The target is a DUF3077 domain-containing protein.

Target sequence: MNNVTTGAVTFANYQLFRVNPGISSEHALNQASMLMACVNKLTLLGETEEDATLVWAAHFLGEMAKAIIDDVNLGGSCACADRQAV

Starting minibinder: SAEERRRLQLESMRNVVGHLLSRAGAAGGRDERRPLAIAIEVYKTEMAKDMGMSAEEAVEVLEELRREALSPEERERYRDELRELVRRLRRALE

Every structure and binding outcome here is a computational prediction, and none comes from an assay.

## Candidate 1: Y43F

Will the target be bound less tightly after Y43F? No, about equally tightly, by prediction. On binder helix 2, Y43 hydrogen-bonds to target Q31 and rests against L35. Phenylalanine lacks the hydroxyl for that bond, but keeps target L35 and adds M34, so nonpolar contact may make up the difference. The starting design remains the current lead.

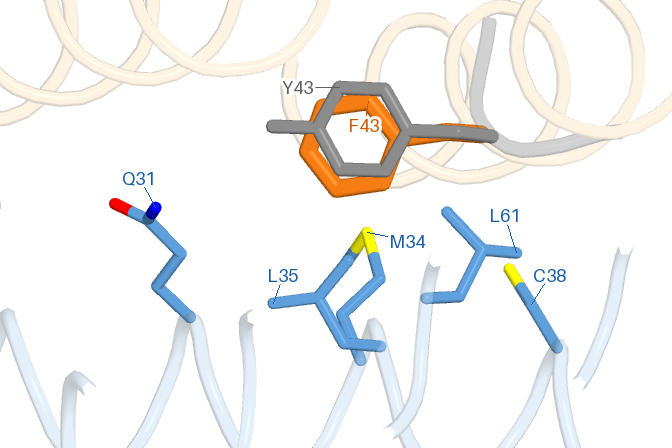
Y43F near target Q31, M34 and L35, with the old side chain gray, the new one orange and target residues blue. Throughout, dashed lines are the polar contacts of just the one model drawn; the text goes by what most predictions agree on, which may be fewer bonds.

## Candidate 2: H19P

Up, down, or flat: how does H19P affect predicted binding? Flat. On binder helix 1, proline meets target F17 and M64, as histidine does. Binder N15 loses its contacts with target F17 and R18, and binder R23 its salt bridge to target E63, yet these losses show no net cost. The swap is not kept.

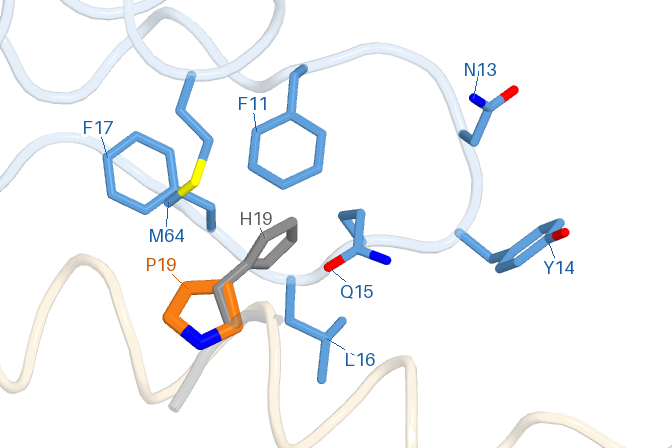
H19P beside target L16, F17 and M64.

## Candidate 3: H19N

Would you expect H19N to loosen this binder's hold on the target? No, the modelled hold tightens. The smaller, polar asparagine still touches target F17 and M64, while binder E32 loses contact with target F60. These contacts do not explain the gain. H19N is carried forward in the current lead.

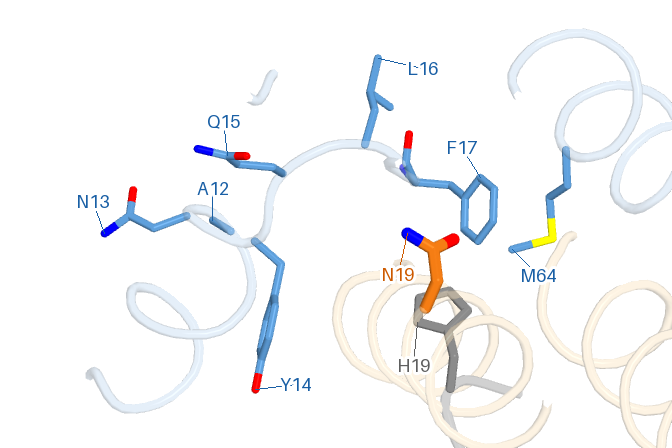
H19N with target Q15, L16, F17 and M64.

## Candidate 4: R77V

Will the target be bound less tightly after R77V? Yes, the prediction is less tightly. Neither side chain at this helix 4 position has a steady target contact, and binder L89 and L93 actually gain some. Valine suits helices less well than arginine, so the cost may lie within the binder's fold. R77 stays.

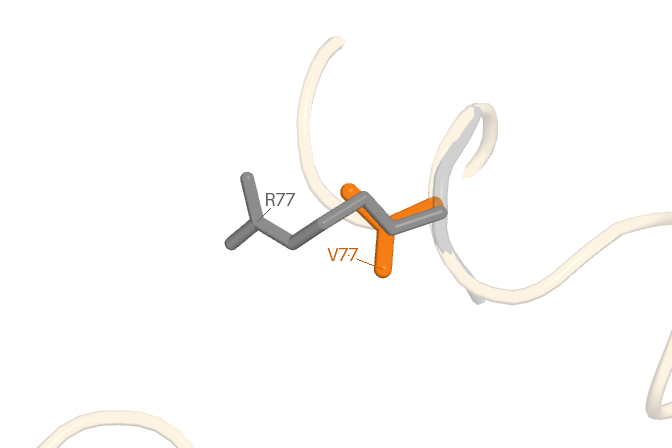
R77V, with the old binder laid onto the new pose and no target residue close enough to draw.

## Candidate 5: P35L

Does P35L send predicted binding up, down, or leave it flat? Down, by a lot. On binder helix 2, P35 sits against target T53, W56 and F60. With leucine, no reliable bound arrangement emerges, so there are no new contacts to read. Its branched side chain may fit poorly against those aromatic rings. The swap is dropped.

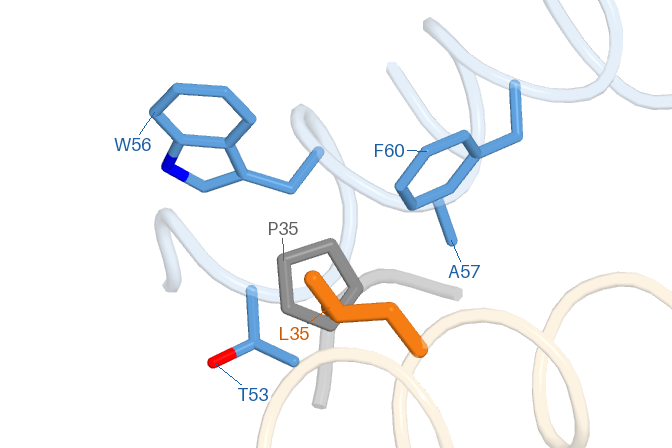
P35L among target T53, W56, A57 and F60.

## Candidate 6: R23D

Would you expect R23D to loosen the binder's hold? Yes, the computed hold loosens greatly. R23, on binder helix 1, lies against target F60 and forms a salt bridge with target E63. The aspartate version cannot be placed on the target with confidence. A short, negative side chain probably gives up both contacts and may repel E63. The current lead keeps arginine.

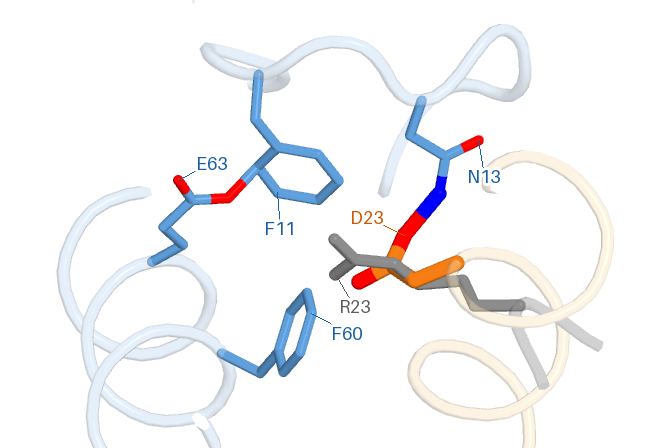
R23D near target F11, F60 and E63.

## Candidate 7: E3R

Will the target be held less tightly after E3R? Yes, less tightly in the model. Neither residue, near the start of binder helix 1, touches the target steadily, and the contacts gained elsewhere do not explain the decline. Negative charge generally stabilizes a helix's amino end, so reversing it might unsettle the helix. E3 is retained.

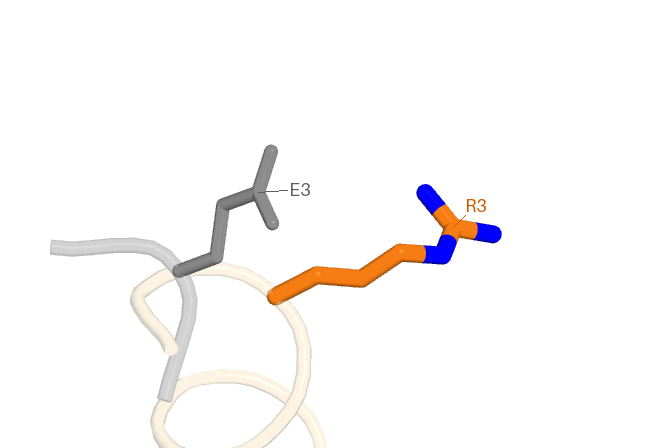
E3R, with no target residue near enough to show.

## Candidate 8: P35F

Up, down, or flat: what does P35F do to computed binding? Down. Phenylalanine reaches the same target residues as proline: T53, W56 and F60. However, binder I38 parts from target L54, and binder N15 and N19 each lose a contact. The larger ring may shift how the binder sits, although leucine fares worse, so size alone is not the explanation. The swap is discarded.

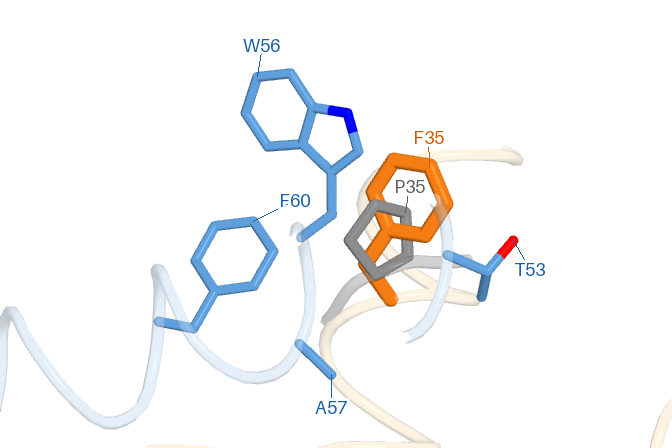
P35F beside target T53, W56 and F60.

## Candidate 9: L8E

Would you expect L8E to loosen the hold on the target? Yes, it is predicted to loosen. On binder helix 1, both leucine and glutamate touch target H27. Elsewhere, some contacts form while others go, including binder N19's with target M64. A nonpolar side chain may suit the histidine ring better, but the cause is unclear. The current lead keeps L8.

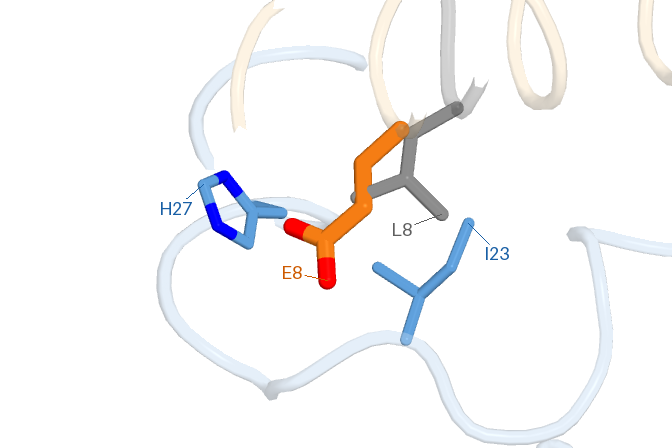
L8E next to target I23 and H27.

## Candidate 10: E46I

Will the target be bound less tightly after E46I? Yes, weaker binding is predicted. E46, on binder helix 2, touches target C38 and K41 and pairs with the lysine's positive charge. Isoleucine touches both but cannot form the salt bridge, which suggests that charge matters here. Binder Y43 also loses its hydrogen bond to target Q31. E46 stays.

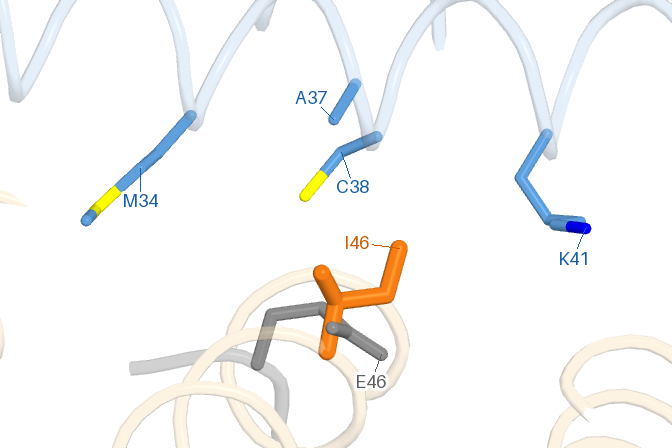
E46I with target M34, C38 and K41.

## Candidate 11: M47S

Is modelled binding up, down, or flat with M47S? Down. On binder helix 2, methionine lies against target M34, which serine only grazes. A long, flexible, nonpolar side chain probably covers the target's methionine in a way that a short polar one cannot. The swap is not carried forward.

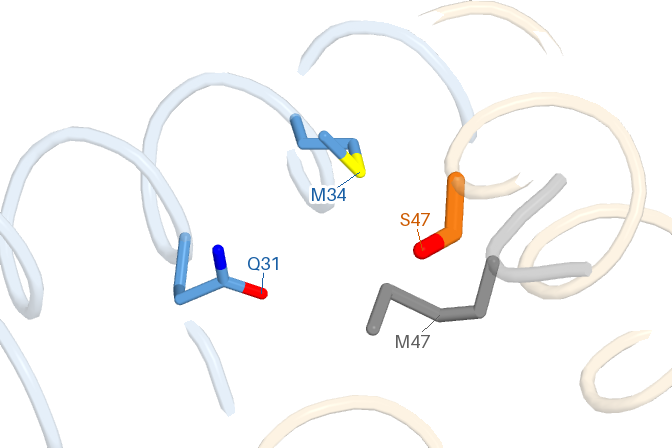
M47S near target Q31 and M34.

## Candidate 12: E46Y

Would you expect E46Y to loosen the binder's grip? Yes, the predicted grip loosens. Tyrosine spreads across target M34, A37 and C38, but loses glutamate's contact and salt bridge with target K41. As with isoleucine, an uncharged surface seems a poor substitute for the charge pair. The current lead is unchanged.

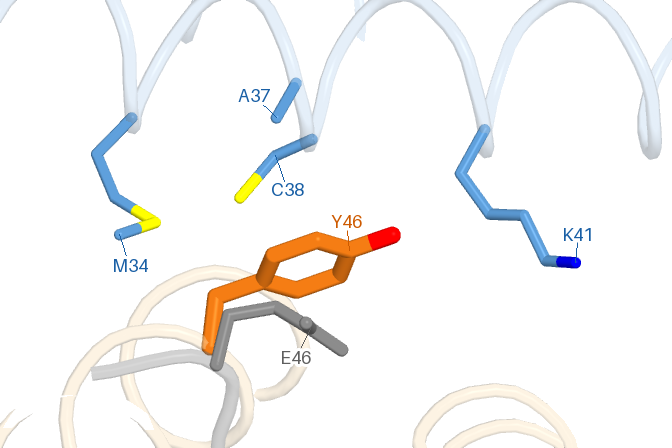
E46Y among target M34, A37, C38 and K41.

## Candidate 13: A69D

Will the target be bound less tightly after A69D? Yes, less tightly, as computed. This position on binder helix 3 makes no lasting target contact with either residue. Binder N15 loses its hydrogen bond to the backbone of target R18, while other contacts appear. Aspartate is a poorer helix former than alanine and may act indirectly through the fold. A69 stays.

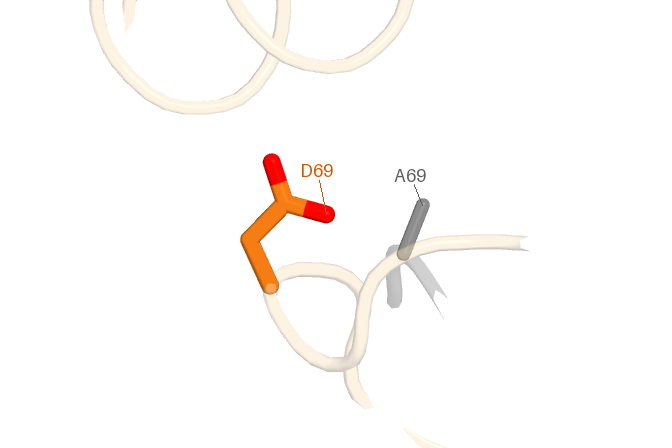
A69D, with the old binder overlaid on the new pose and no target residue in drawing range.

## Candidate 14: N19F

Up, down, or flat: how does N19F affect expected binding? Down. Asparagine touches target F17 and M64, whereas phenylalanine keeps only M64. Nearby, binder N15 loses its hydrogen bond to the backbone of target R18. The bulky ring may keep helix 1 from settling against that target loop. The current lead retains N19.

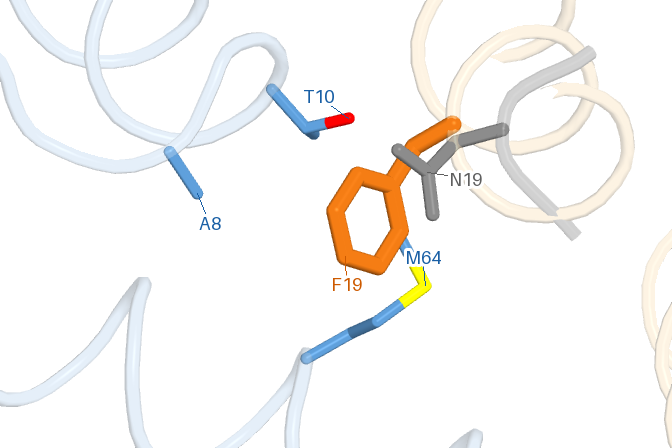
N19F with target A8, T10 and M64, the old binder laid onto the new pose.

## Candidate 15: P35A

Would you expect P35A to loosen the hold on the target? No, it is predicted to tighten it. Alanine gives up proline's contact with target T53 but keeps W56 and F60. Binder E32 gains contact with target W56, and binder Y43 with target C38. Given the results for leucine and phenylalanine, this aromatic patch seems to prefer a small partner, and alanine also suits a helix better than proline. P35A joins H19N in the current lead.

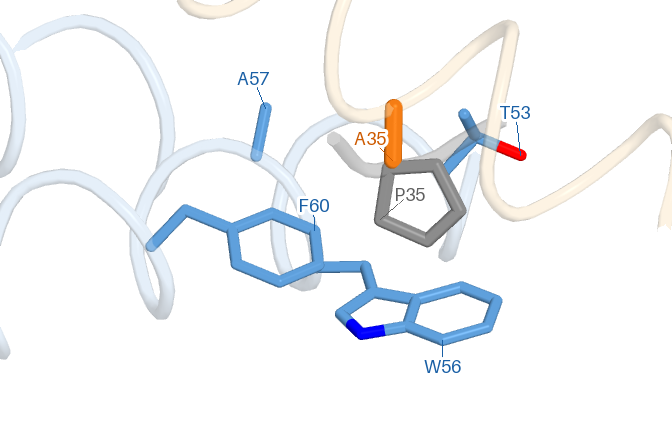
P35A near target T53, W56, A57 and F60.

## Candidate 16: M47A

Will the target be held less tightly after M47A? Yes, less tightly, by prediction. In the current lead, M47 reaches target Q31 and M34, while alanine scarcely brushes M34. Since nonpolar alanine falls short as serine does, lost reach is a likelier cause than polarity. M47 is kept.

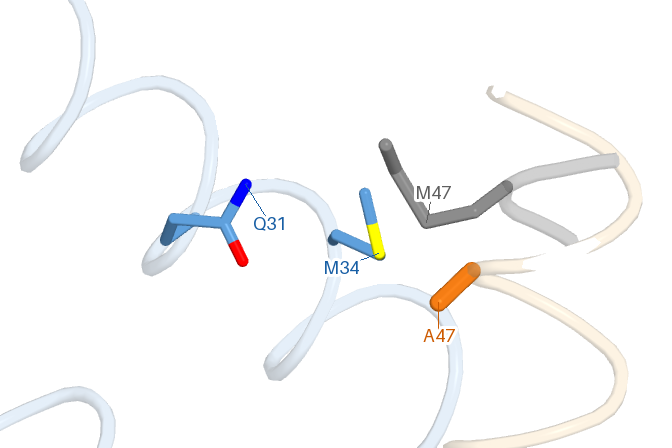
M47A beside target Q31 and M34.

## Candidate 17: G28R

Does predicted binding go up, go down, or stay flat with G28R? It stays flat. Neither glycine nor arginine in this binder loop engages the target steadily, so the added charge apparently finds no partner. Binder L8 and L93 each lose a contact without evident cost. The swap is not adopted.

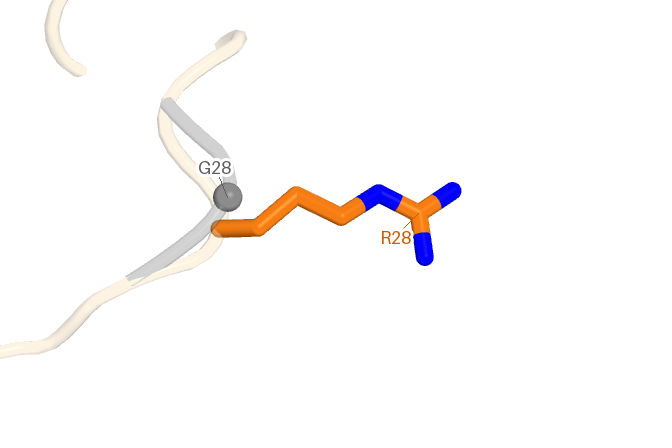
G28R, with no target residue close enough to appear.

## Candidate 18: A24F

Would you expect A24F to loosen the binder's hold? No, the computed hold tightens. Neither residue at this helix 1 position has steady contact with the target. Elsewhere, binder R34 gains a salt bridge to target D51, binder N15 meets target N20, and binder Y43 meets target L61. Binder K49 also no longer sits near the like charge of target K41. The ring may adjust how the binder's own helices fit together. A24F is added to the current lead.

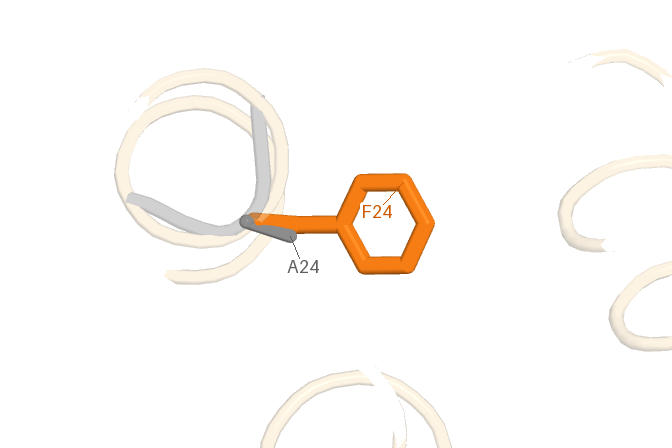
A24F, with no target residue near enough to draw.

## Candidate 19: N19H

Will the target be bound less tightly after N19H? No, about equally tightly in the model. N19 now hydrogen-bonds to the backbone of target L16 and touches F17 and M64, while the restored histidine keeps only M64. These losses do not explain the tie, and asparagine's earlier advantage may depend on the rest of the sequence. N19 stays.

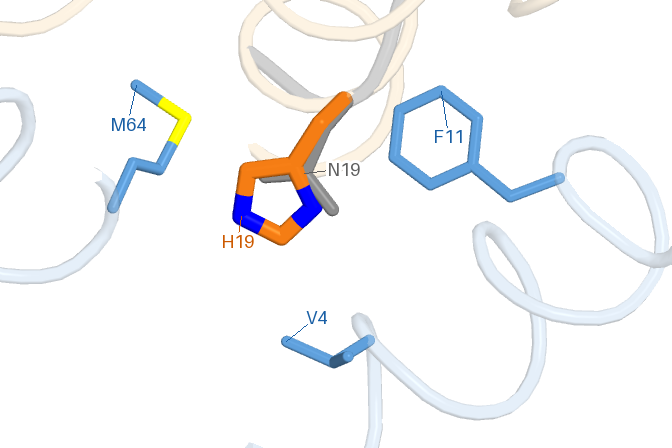
N19H with target V4, F11 and M64, the old binder overlaid on the new pose.

## The final design

Which design comes out best? The one carrying H19N/A24F/P35A. It is predicted to bind far better than the start, and its interface is modelled with confidence.

Final sequence: SAEERRRLQLESMRNVVGNLLSRFGAAGGRDERRALAIAIEVYKTEMAKDMGMSAEEAVEVLEELRREALSPEERERYRDELRELVRRLRRALE

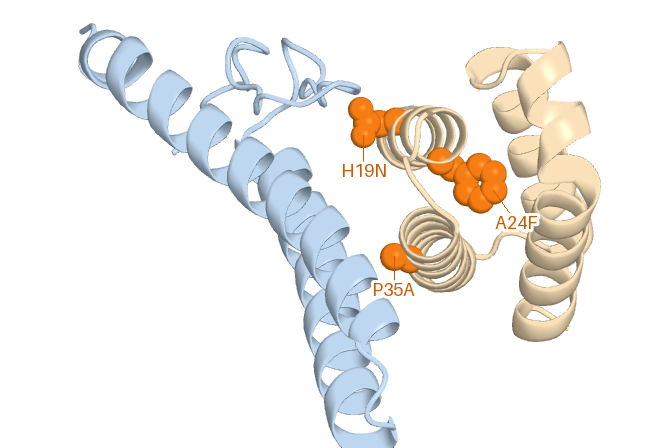
The whole final complex, with the target pale blue, the binder pale orange and the side chains changed by H19N/A24F/P35A as orange spheres.

## What does this target want from a binder?

The predictions favor two helices that cover a largely nonpolar surface and match the charges around it. On binder helix 1, V16 and L20 meet target M64. On helix 2, L36, I38, A39 and V42 cover target F60, L54, A57, L61, C38 and L42. No candidate changes these binder residues, so their importance is inferred from contacts alone.

Among the binder positions tested, the predictions favor arginine at 23 opposite target E63 and glutamate at 46 opposite target K41. They prefer a small alanine at 35 against target W56 and F60, a long methionine at 47 against target M34, and leucine over glutamate at 8. Either tyrosine or phenylalanine serves at 43. Asparagine suits 19, though histidine does about as well in the final design. Phenylalanine is favored at 24, apparently indirectly.

The predictions argue against leucine or phenylalanine at binder position 35, phenylalanine at 19, aspartate at 23, short side chains at 47 and loss of the negative charge at 46. They also call for care away from the interface, where E3R, A69D and R77V each weaken modelled binding without any steady contact with the target.